The target was a type II toxin-antitoxin system RelE/ParE family toxin from Flexithrix dorotheae.

Target sequence: MELYQVIFSHKAFEDVQEAVEWYEEQKQGLGIEFTLKLEEAKVLLESNPELYRKVEAEIRKMSLKKFPYALFYEIDEPAREVGIIAVLHHKRGPEVFKKRLKLE

Starting nanobody (the binder, numbered sequentially along its chain): EVQLVESGGGLVQAGGSLRLSCAASGSLENILLLRWYRQAPGKQRELVASITSSGSTYYVDSVKGRFTISRDNAENTLYLQMNSLKPEDTAVYYCWDLRLNNNIKRYWGQGTQVTVSS

Predicted complex (target, then binder):
């Protein structure tokens, strides 16, 4: 079985770090739960990255279960890679990932 | 491969103090969460303390006021200052980290023995 390789950008890693810190401040262990849901999302993207619709150009959005966050990603079909460019709380505006697209 | 190395364990009399250290042999830039756990003989491993990258801390009730977790961001070293030690603190203490590289990974240290005599 040939799966896609999921790769987090540096900025997406910083998003995850911020979320884990925030959830651990709310209740110890919630940050770990956040990463478990992120792992579930990563597994789905490894097998079926085309399941979720585009929201801006070639960027797709996948909502995380349980947590009010979404993964924003793009697919490189020739390389069979999924690039996670952002992991953002639903209340954050689209300008955050649009800025990353211009700089990246 | 990143390895976690604990140090500072040993034998100490009740009422004494020890400071445990945990350092990675490689880069810790991808650390999301750091914790100390302990496991006493015949018991399950239990959480002792946690610290986030920003320095927010959590302690279990049995160690509050006696133990202090801290992190040196420049050296990527985790510490546990243990004061007013009691015989019930006797355990193997483990460093644990949660990190995101291309995968979410959890690493355990080898453990360091702390023995508190009465």
């Amino acid at each position: 079985m040939e799966l896609y390789q999921v790769i987090f950008s540096h900025k997406a890693f910083e998003d995850v770090q911020e979320a884990v810190e925030w959830y651990e401040e709310q209740k110890q262990g919630l940050g770990i739960e956040f990463t478990l849901k992120l792992e579930e999302a990563k597994v789905l993207l490894e097998s079926n990255p085309e399941l979720y619709r585009k929201v801006e150009a070639e960027i797709r959005k996948m909502s995380l279960k349980k947590f009010p966050y979404a993964l924003f990603y793009e697919i490189d079909e020739p390389a069979r890679e999924v690039g996670i460019i952002a992991v953002l709380h639903h209340k954050r505006g689209p300008e955050v990932f649009k800025k990353r697209l211009k700089l990246e | 491969e990143v390895q976690l190395v604990e140090s500072g364990g040993g034998l100490v009399q009740a009422g004494g103090s020890l400071r445990l250290s945990c350092a990675a042999s490689g880069s810790l830039e991808n650390i999301l969460l750091l914790r100390w756990y302990r496991q006493a003989p015949g018991k399950q491993r239990e959480l002792v303390a946690s610290i986030t990258s920003s320095g927010s801390t959590y302690y279990v009730d049995s160690v509050k006021g006696r133990f202090t977790i801290s992190r040196d961001n420049a050296e990527n070293t985790l510490y546990l200052q243990m004061n007013s030690l009691k015989p019930e603190d006797t355990a193997v203490y483990y460093c644990w980290d949660l990190r995101l590289n291309n995968n979410i990974k959890r690493y355990w240290g080898q453990g360091t023995q702390v023995t508190v005599s009465s």

All structures and binding changes described here were computed, not measured.

## Round 1

I31V/I104V shortened two binder side chains. Ile31 in CDR1 had hydrogen-bonded through its backbone to target Gln17, while Ile104 in CDR3 lay against the target's helical Thr35, Leu38 and Glu39. The pair was predicted to be beneficial and was carried forward. Val31 kept its bond; Val104 retained Thr35, lost Leu38 and formed a backbone hydrogen bond to Glu39. A shorter side chain may have let CDR3 settle closer, although neither mutation was tested alone.

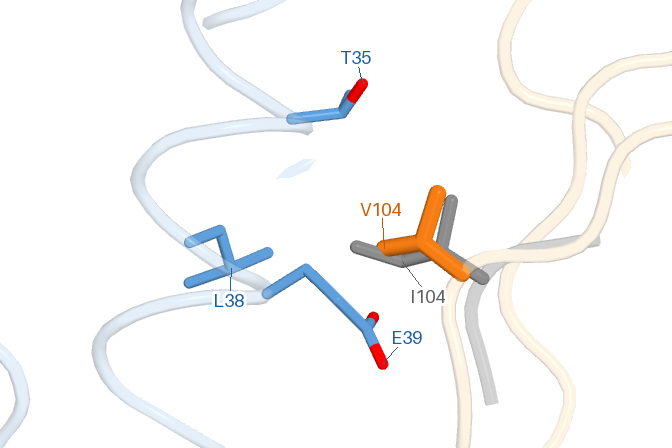
I104V beside target Thr35, Leu38 and Glu39, with the old side chain gray, the new one orange and target residues blue. Dashes in these pictures mark polar contacts in a single prediction; a bond that most other predictions lack is treated as absent in the text.

## Round 2

S50V replaced a CDR2 serine that only grazed Gln28, in a target loop. The result was a large predicted loss. The complex could not be modelled reliably; a branched, nonpolar group may fit poorly beside the glutamine amide.

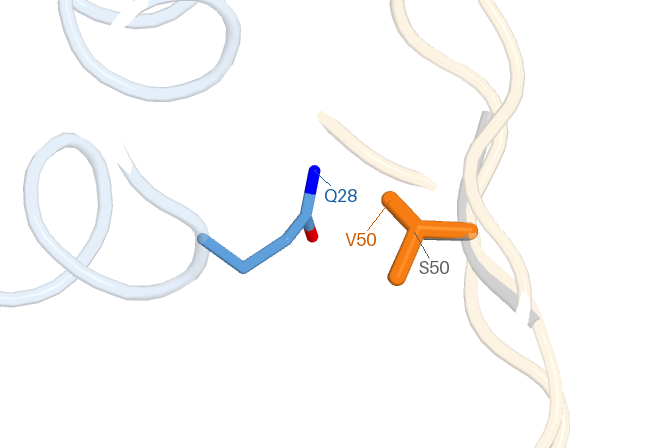
S50V overlaid on the earlier design's pose, near target Gln28.

## Round 3

L32F/N102R altered CDR1 Leu32, which rested on the target's helical Phe13, Val16, Gln17 and Val20, and CDR3 Asn102, whose backbone hydrogen-bonded to target Lys42. The combination was predicted to be strongly deleterious. No dependable binding arrangement emerged. Added bulk or positive charge near Lys42 could have been responsible.

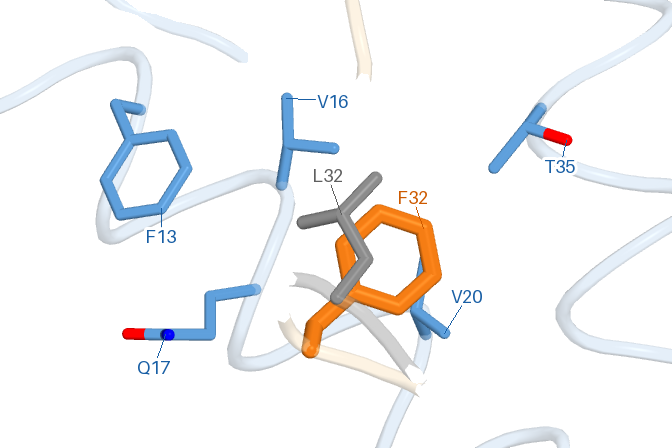
L32F overlaid on the earlier design's pose, with target Phe13, Val16, Gln17, Val20 and Thr35.

## Round 4

L98V shortened a CDR3 residue in marginal contact with target Ile32 and Thr35. A large predicted loss followed, and the binder's placement became uncertain. Such light contacts did not explain the effect; leucine may also support the loop's shape.

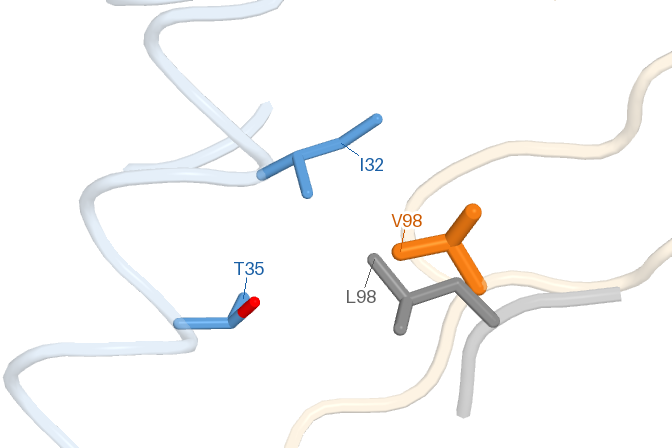
L98V overlaid on the earlier design's pose, near target Ile32 and Thr35.

## Round 5

L32A/S50P changed the binder leucine covering target Phe13, Val16, Gln17 and Val20, and the serine near target Gln28. This was predicted to be strongly deleterious, with no reliable model of the complex. Alanine could have left the hydrophobic patch uncovered, or proline could have distorted the binder's backbone.

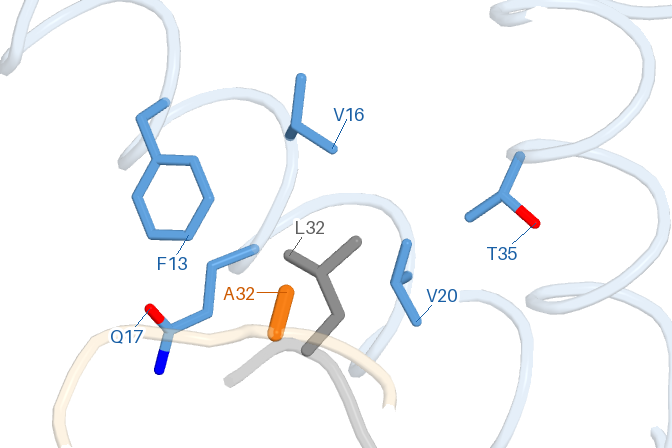
L32A with target Phe13, Val16, Gln17, Val20 and Thr35.

## Round 6

Y58L removed a CDR2 aromatic ring that leaned on target Gln28. It gave a predicted loss. Leu58 still touched Gln28, suggesting that a flat ring matched the planar amide better than an aliphatic group did.

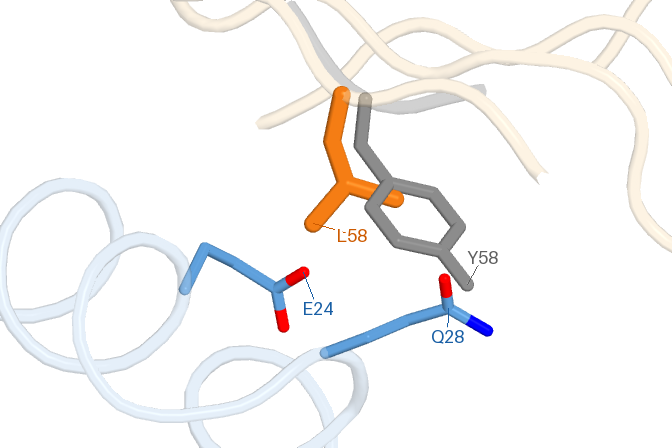
Y58L near target Glu24 and Gln28.

## Round 7

S56K replaced a CDR2 serine hydrogen-bonded to target Glu25. The mutation was predicted to be beneficial and joined the best design so far. Lys56 lay along target Glu21 and Glu25 and formed salt bridges to them, while binder Ser50 gained a hydrogen bond to target Gln28. A long, positively charged side chain probably complemented this acidic helix face.

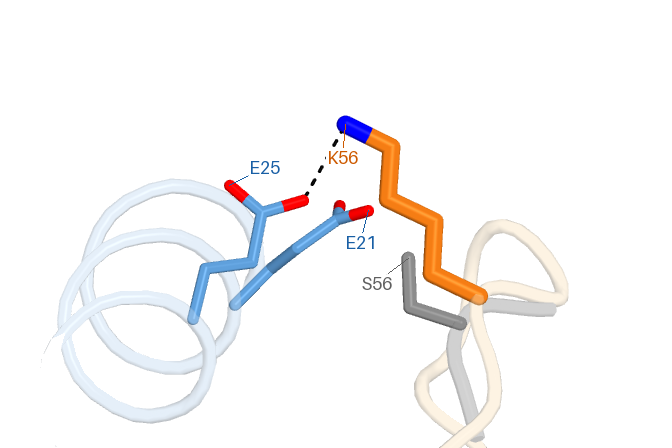
S56K with target Glu21 and Glu25.

## Round 8

N103S shortened a CDR3 residue hydrogen-bonded to target Lys42. It produced a predicted gain and was retained. Ser103 preserved that bond, although backbone bonds from binder Val31 to target Gln17 and binder Asn102 to Lys42 disappeared. The contacts offered no clear explanation for the gain.

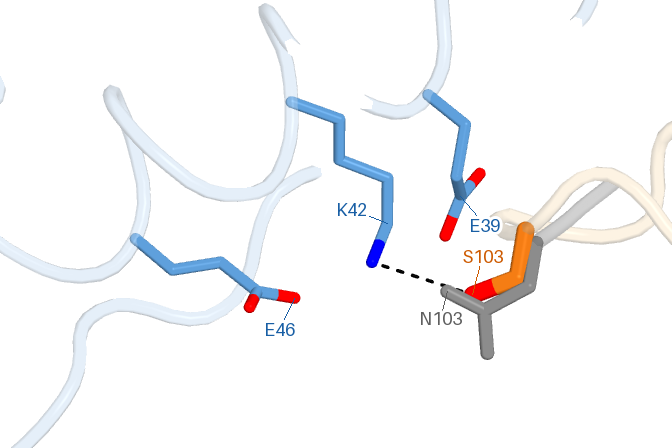
N103S with target Glu39, Lys42 and Glu46.

## Round 9

K105Y changed a CDR3 residue with no persistent target contact. It was predicted to be neutral and was not adopted. Tyr105 also stayed clear of the target, which probably explained the tolerance, although binder Asn102 now touched target Ile7.

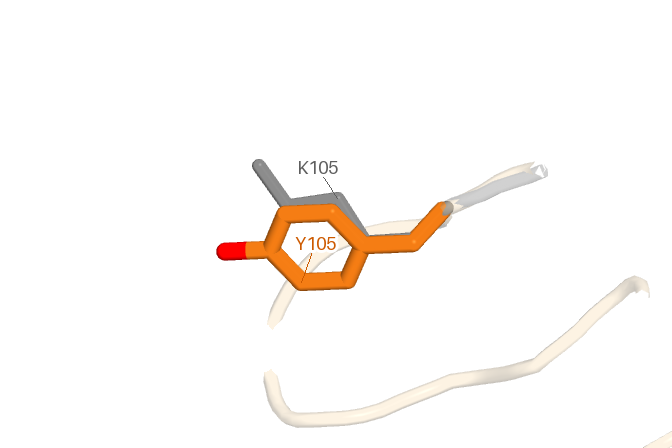
K105Y, with no target residue close enough to be drawn.

## Round 10

S54G/Y58M altered CDR2 Ser54, hydrogen-bonded to target Glu21, and Tyr58, which lay against target Gln28. Together they were predicted to be deleterious. Gly54 bonded to Glu21 through its backbone, and Met58 still touched Gln28. Despite added backbone bonds elsewhere, binder Arg35 lost its hydrogen bond to Gln28, and binder Leu98 and Val104 lost packing against target Ile32 and Glu39, respectively. Either mutation could have shifted the fit.

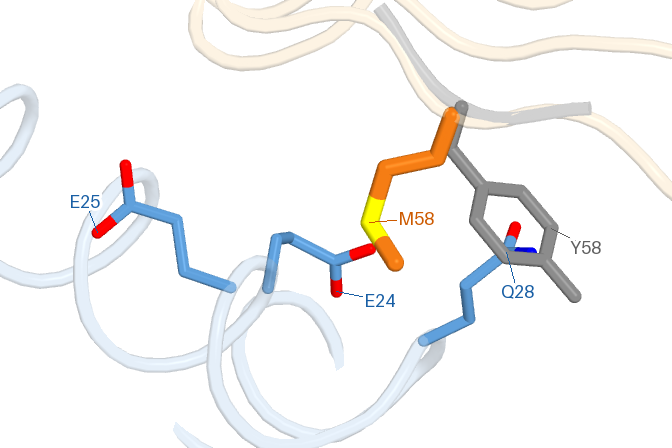
Y58M with target Glu24, Glu25 and Gln28.

## Round 11

Y58Q exchanged the binder ring beside target Gln28 for an amide. The outcome was a predicted loss against the best design so far. Gln58 hydrogen-bonded to the backbone of target Glu24, but binder Arg35 and Ser50 no longer bonded to Gln28, and binder Leu98 left target Ile32. Tyrosine may have helped position Gln28 for its other partners.

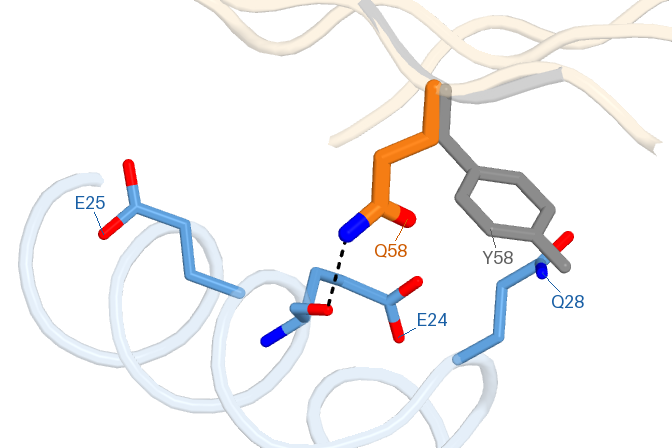
Y58Q with target Glu24, Glu25 and Gln28.

## Round 12

L32F, this time alone, enlarged the binder residue on target Phe13, Val16, Gln17 and Val20. It was predicted to be deleterious. Phe32 kept those contacts and reached target Thr35, but binder Leu100 lost target Val16 and binder Ser103 lost its bond to target Lys42. The ring probably crowded CDR3. The steeper loss in round 3 hinted that N102R had also hurt, although the parent designs differed.

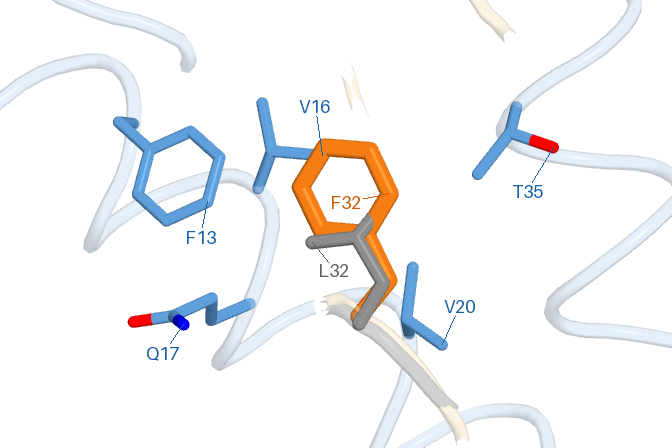
L32F with target Phe13, Val16, Gln17, Val20 and Thr35.

## Round 13

L98E introduced a charge where the binder's leucine now rested on target Ile32. A large predicted loss resulted. Glu98 contacted and hydrogen-bonded to target Thr35 instead, and binder Ser50 lost its bond to target Gln28. The new bond probably could not offset placing a carboxylate beside a hydrophobic surface.

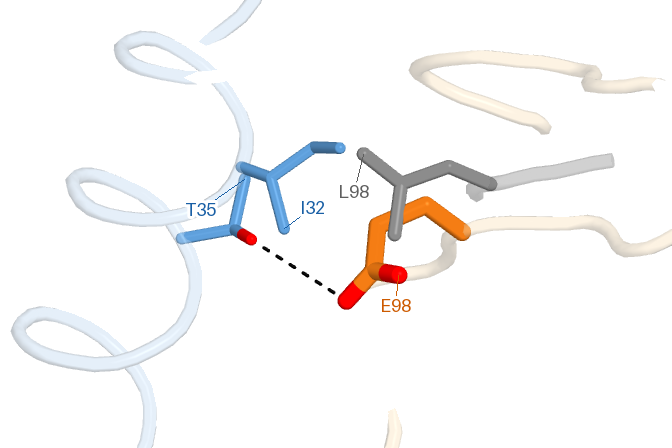
L98E with target Ile32 and Thr35.

## Round 14

S53G/Y58M changed CDR2 Ser53, which brushed target Gln17, and Tyr58, the partner of target Gln28. The pair gave a predicted loss. Gly53 remained peripheral, and Met58 touched target Glu24 and Gln28, but binder Arg35 and Leu98 lost their respective contacts with target Gln28 and Ile32. The resemblance to round 10 pointed toward Y58M without isolating it.

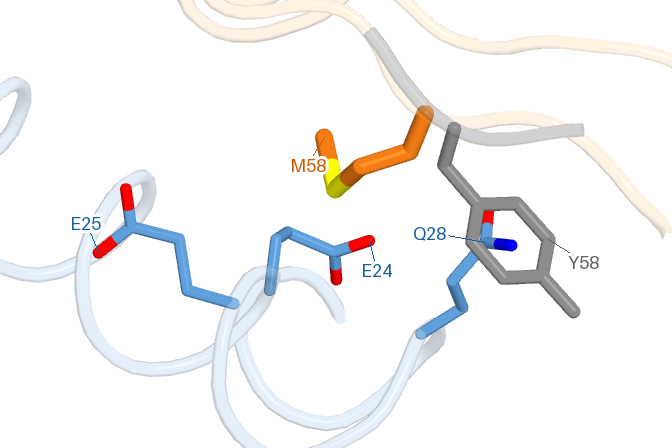
Y58M with target Glu24, Glu25 and Gln28.

## Round 15

Y58M/V104I replaced the binder tyrosine on target Gln28 and restored isoleucine where Val104 contacted target Thr35 and Glu39. This was predicted to be deleterious. Ile104 kept valine's contacts, including the backbone bond, and Met58 touched target Glu24 and Gln28. Binder Arg35 and Leu98 again lost their contacts with Gln28 and target Ile32, and binder Thr52 lost its bond to target Glu21. The missing ring was again a plausible cause.

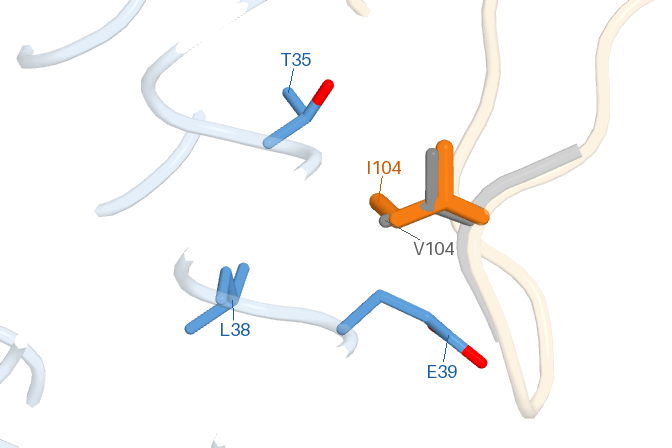
V104I with target Thr35, Leu38 and Glu39.

## Round 16

L100M changed the CDR3 leucine nestled against Phe8 of a target strand and the helical Phe13 and Val16. Its predicted effect was neutral, so leucine stayed. Met100 covered the same residues, although binder Leu98 lost target Ile32. The patch apparently accepted either similarly sized hydrophobic side chain.

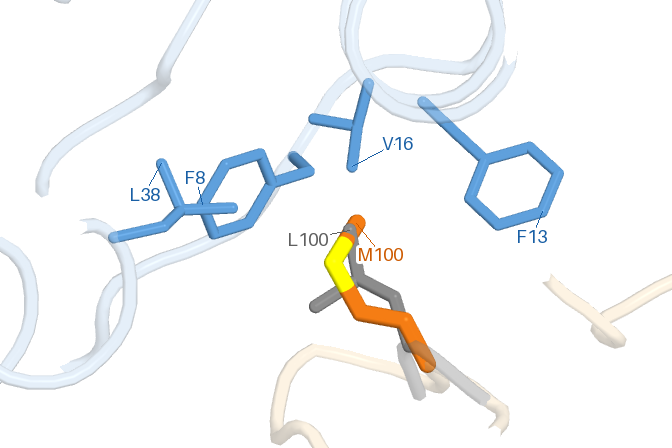
L100M with target Phe8, Phe13, Val16 and Leu38.

## Round 17

Y58T put a short polar residue in place of the binder ring on target Gln28. It was predicted to be strongly deleterious. Thr58 hydrogen-bonded to Gln28, but binder Arg35 and Ser50 ceased to, and binder Thr52 lost its bond to target Glu21. As the smallest replacement tried here, threonine probably reproduced the least of tyrosine's surface.

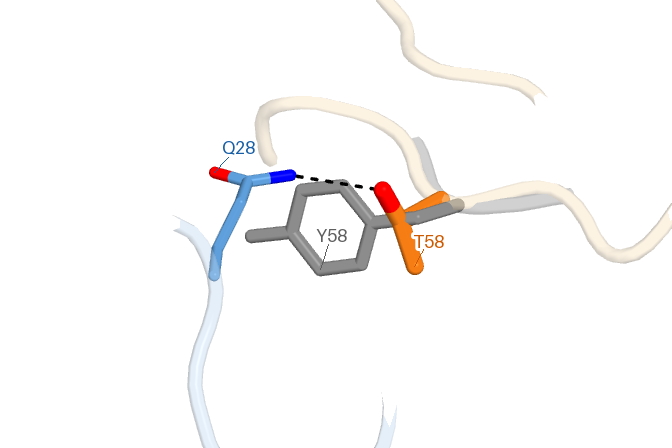
Y58T with target Gln28.

## Round 18

L33G removed a CDR1 side chain that lay against target Glu24 and Ile32. The predicted loss was large, and the binder could not be placed with confidence. Glycine probably left a gap in the interface and may have loosened the loop.

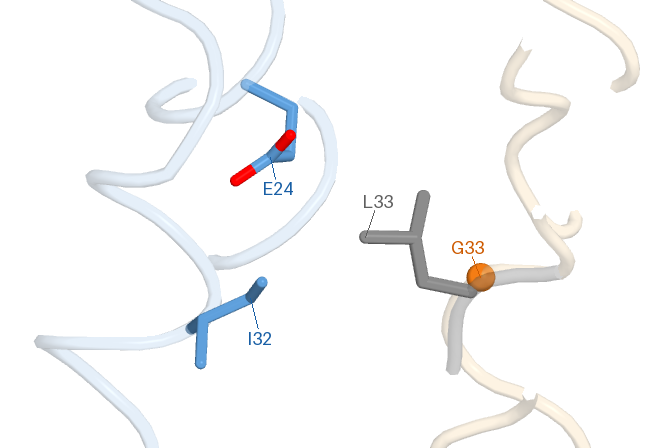
L33G overlaid on the earlier design's pose, near target Glu24 and Ile32.

## Round 19

L98F enlarged the CDR3 leucine touching target Ile32. It gave a predicted loss. Phe98 contacted Ile32 and target Thr35, but hydrogen bonds from binder Arg35 and Ser50 to target Gln28, and from binder Ser103 to target Lys42, disappeared. With valine and glutamate also disfavored, the site seemed to require leucine's shape as well as its hydrophobicity.

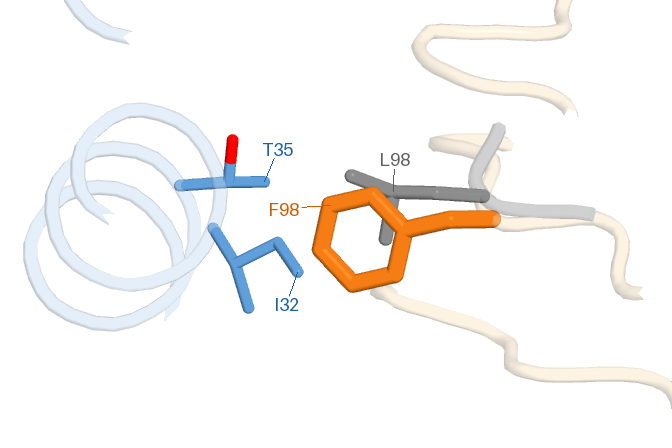
L98F with target Ile32 and Thr35.

## Final design and target preferences

The best design overall carried I31V/S56K/N103S/I104V from rounds 1, 7 and 8. It showed a large predicted gain over the start, with a confidently modelled interface.

Final sequence: EVQLVESGGGLVQAGGSLRLSCAASGSLENVLLLRWYRQAPGKQRELVASITSSGKTYYVDSVKGRFTISRDNAENTLYLQMNSLKPEDTAVYYCWDLRLNNSVKRYWGQGTQVTVSS

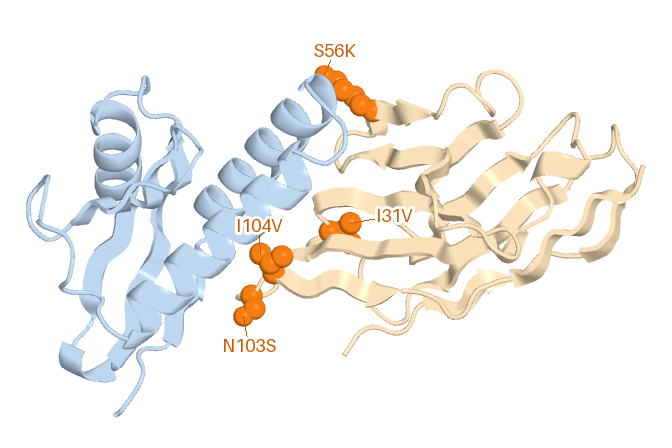
The final complex, with the target pale blue, the binder pale orange and side chains differing from the start as orange spheres.

The predictions favored a closely fitted hydrophobic center. Binder Leu32 and Leu100 (or methionine at 100) covered the target patch formed by Phe8, Phe13, Val16 and Val20, while binder Leu33, Trp96 and Leu98 surrounded target Ile32.

Around this center, they favored complementary polar groups. The target's acidic Glu21, Glu24 and Glu25 were met by binder Lys56 and Arg35 and the hydroxyls of Thr52 and Ser54. Target Gln28 was best served by the ring of binder Tyr58, with hydrogen bonds from Arg35 and Ser50. In CDR3, compact Ser103 bonded to target Lys42, and Val104 lay against target Thr35 and Glu39.

The predictions argued against aromatic bulk at binder positions 32 and 98, shortening or negative charge at 98, glycine at 33, valine at 50 and every replacement tried for Tyr58. A new contact seldom helped when neighboring interactions were lost with it.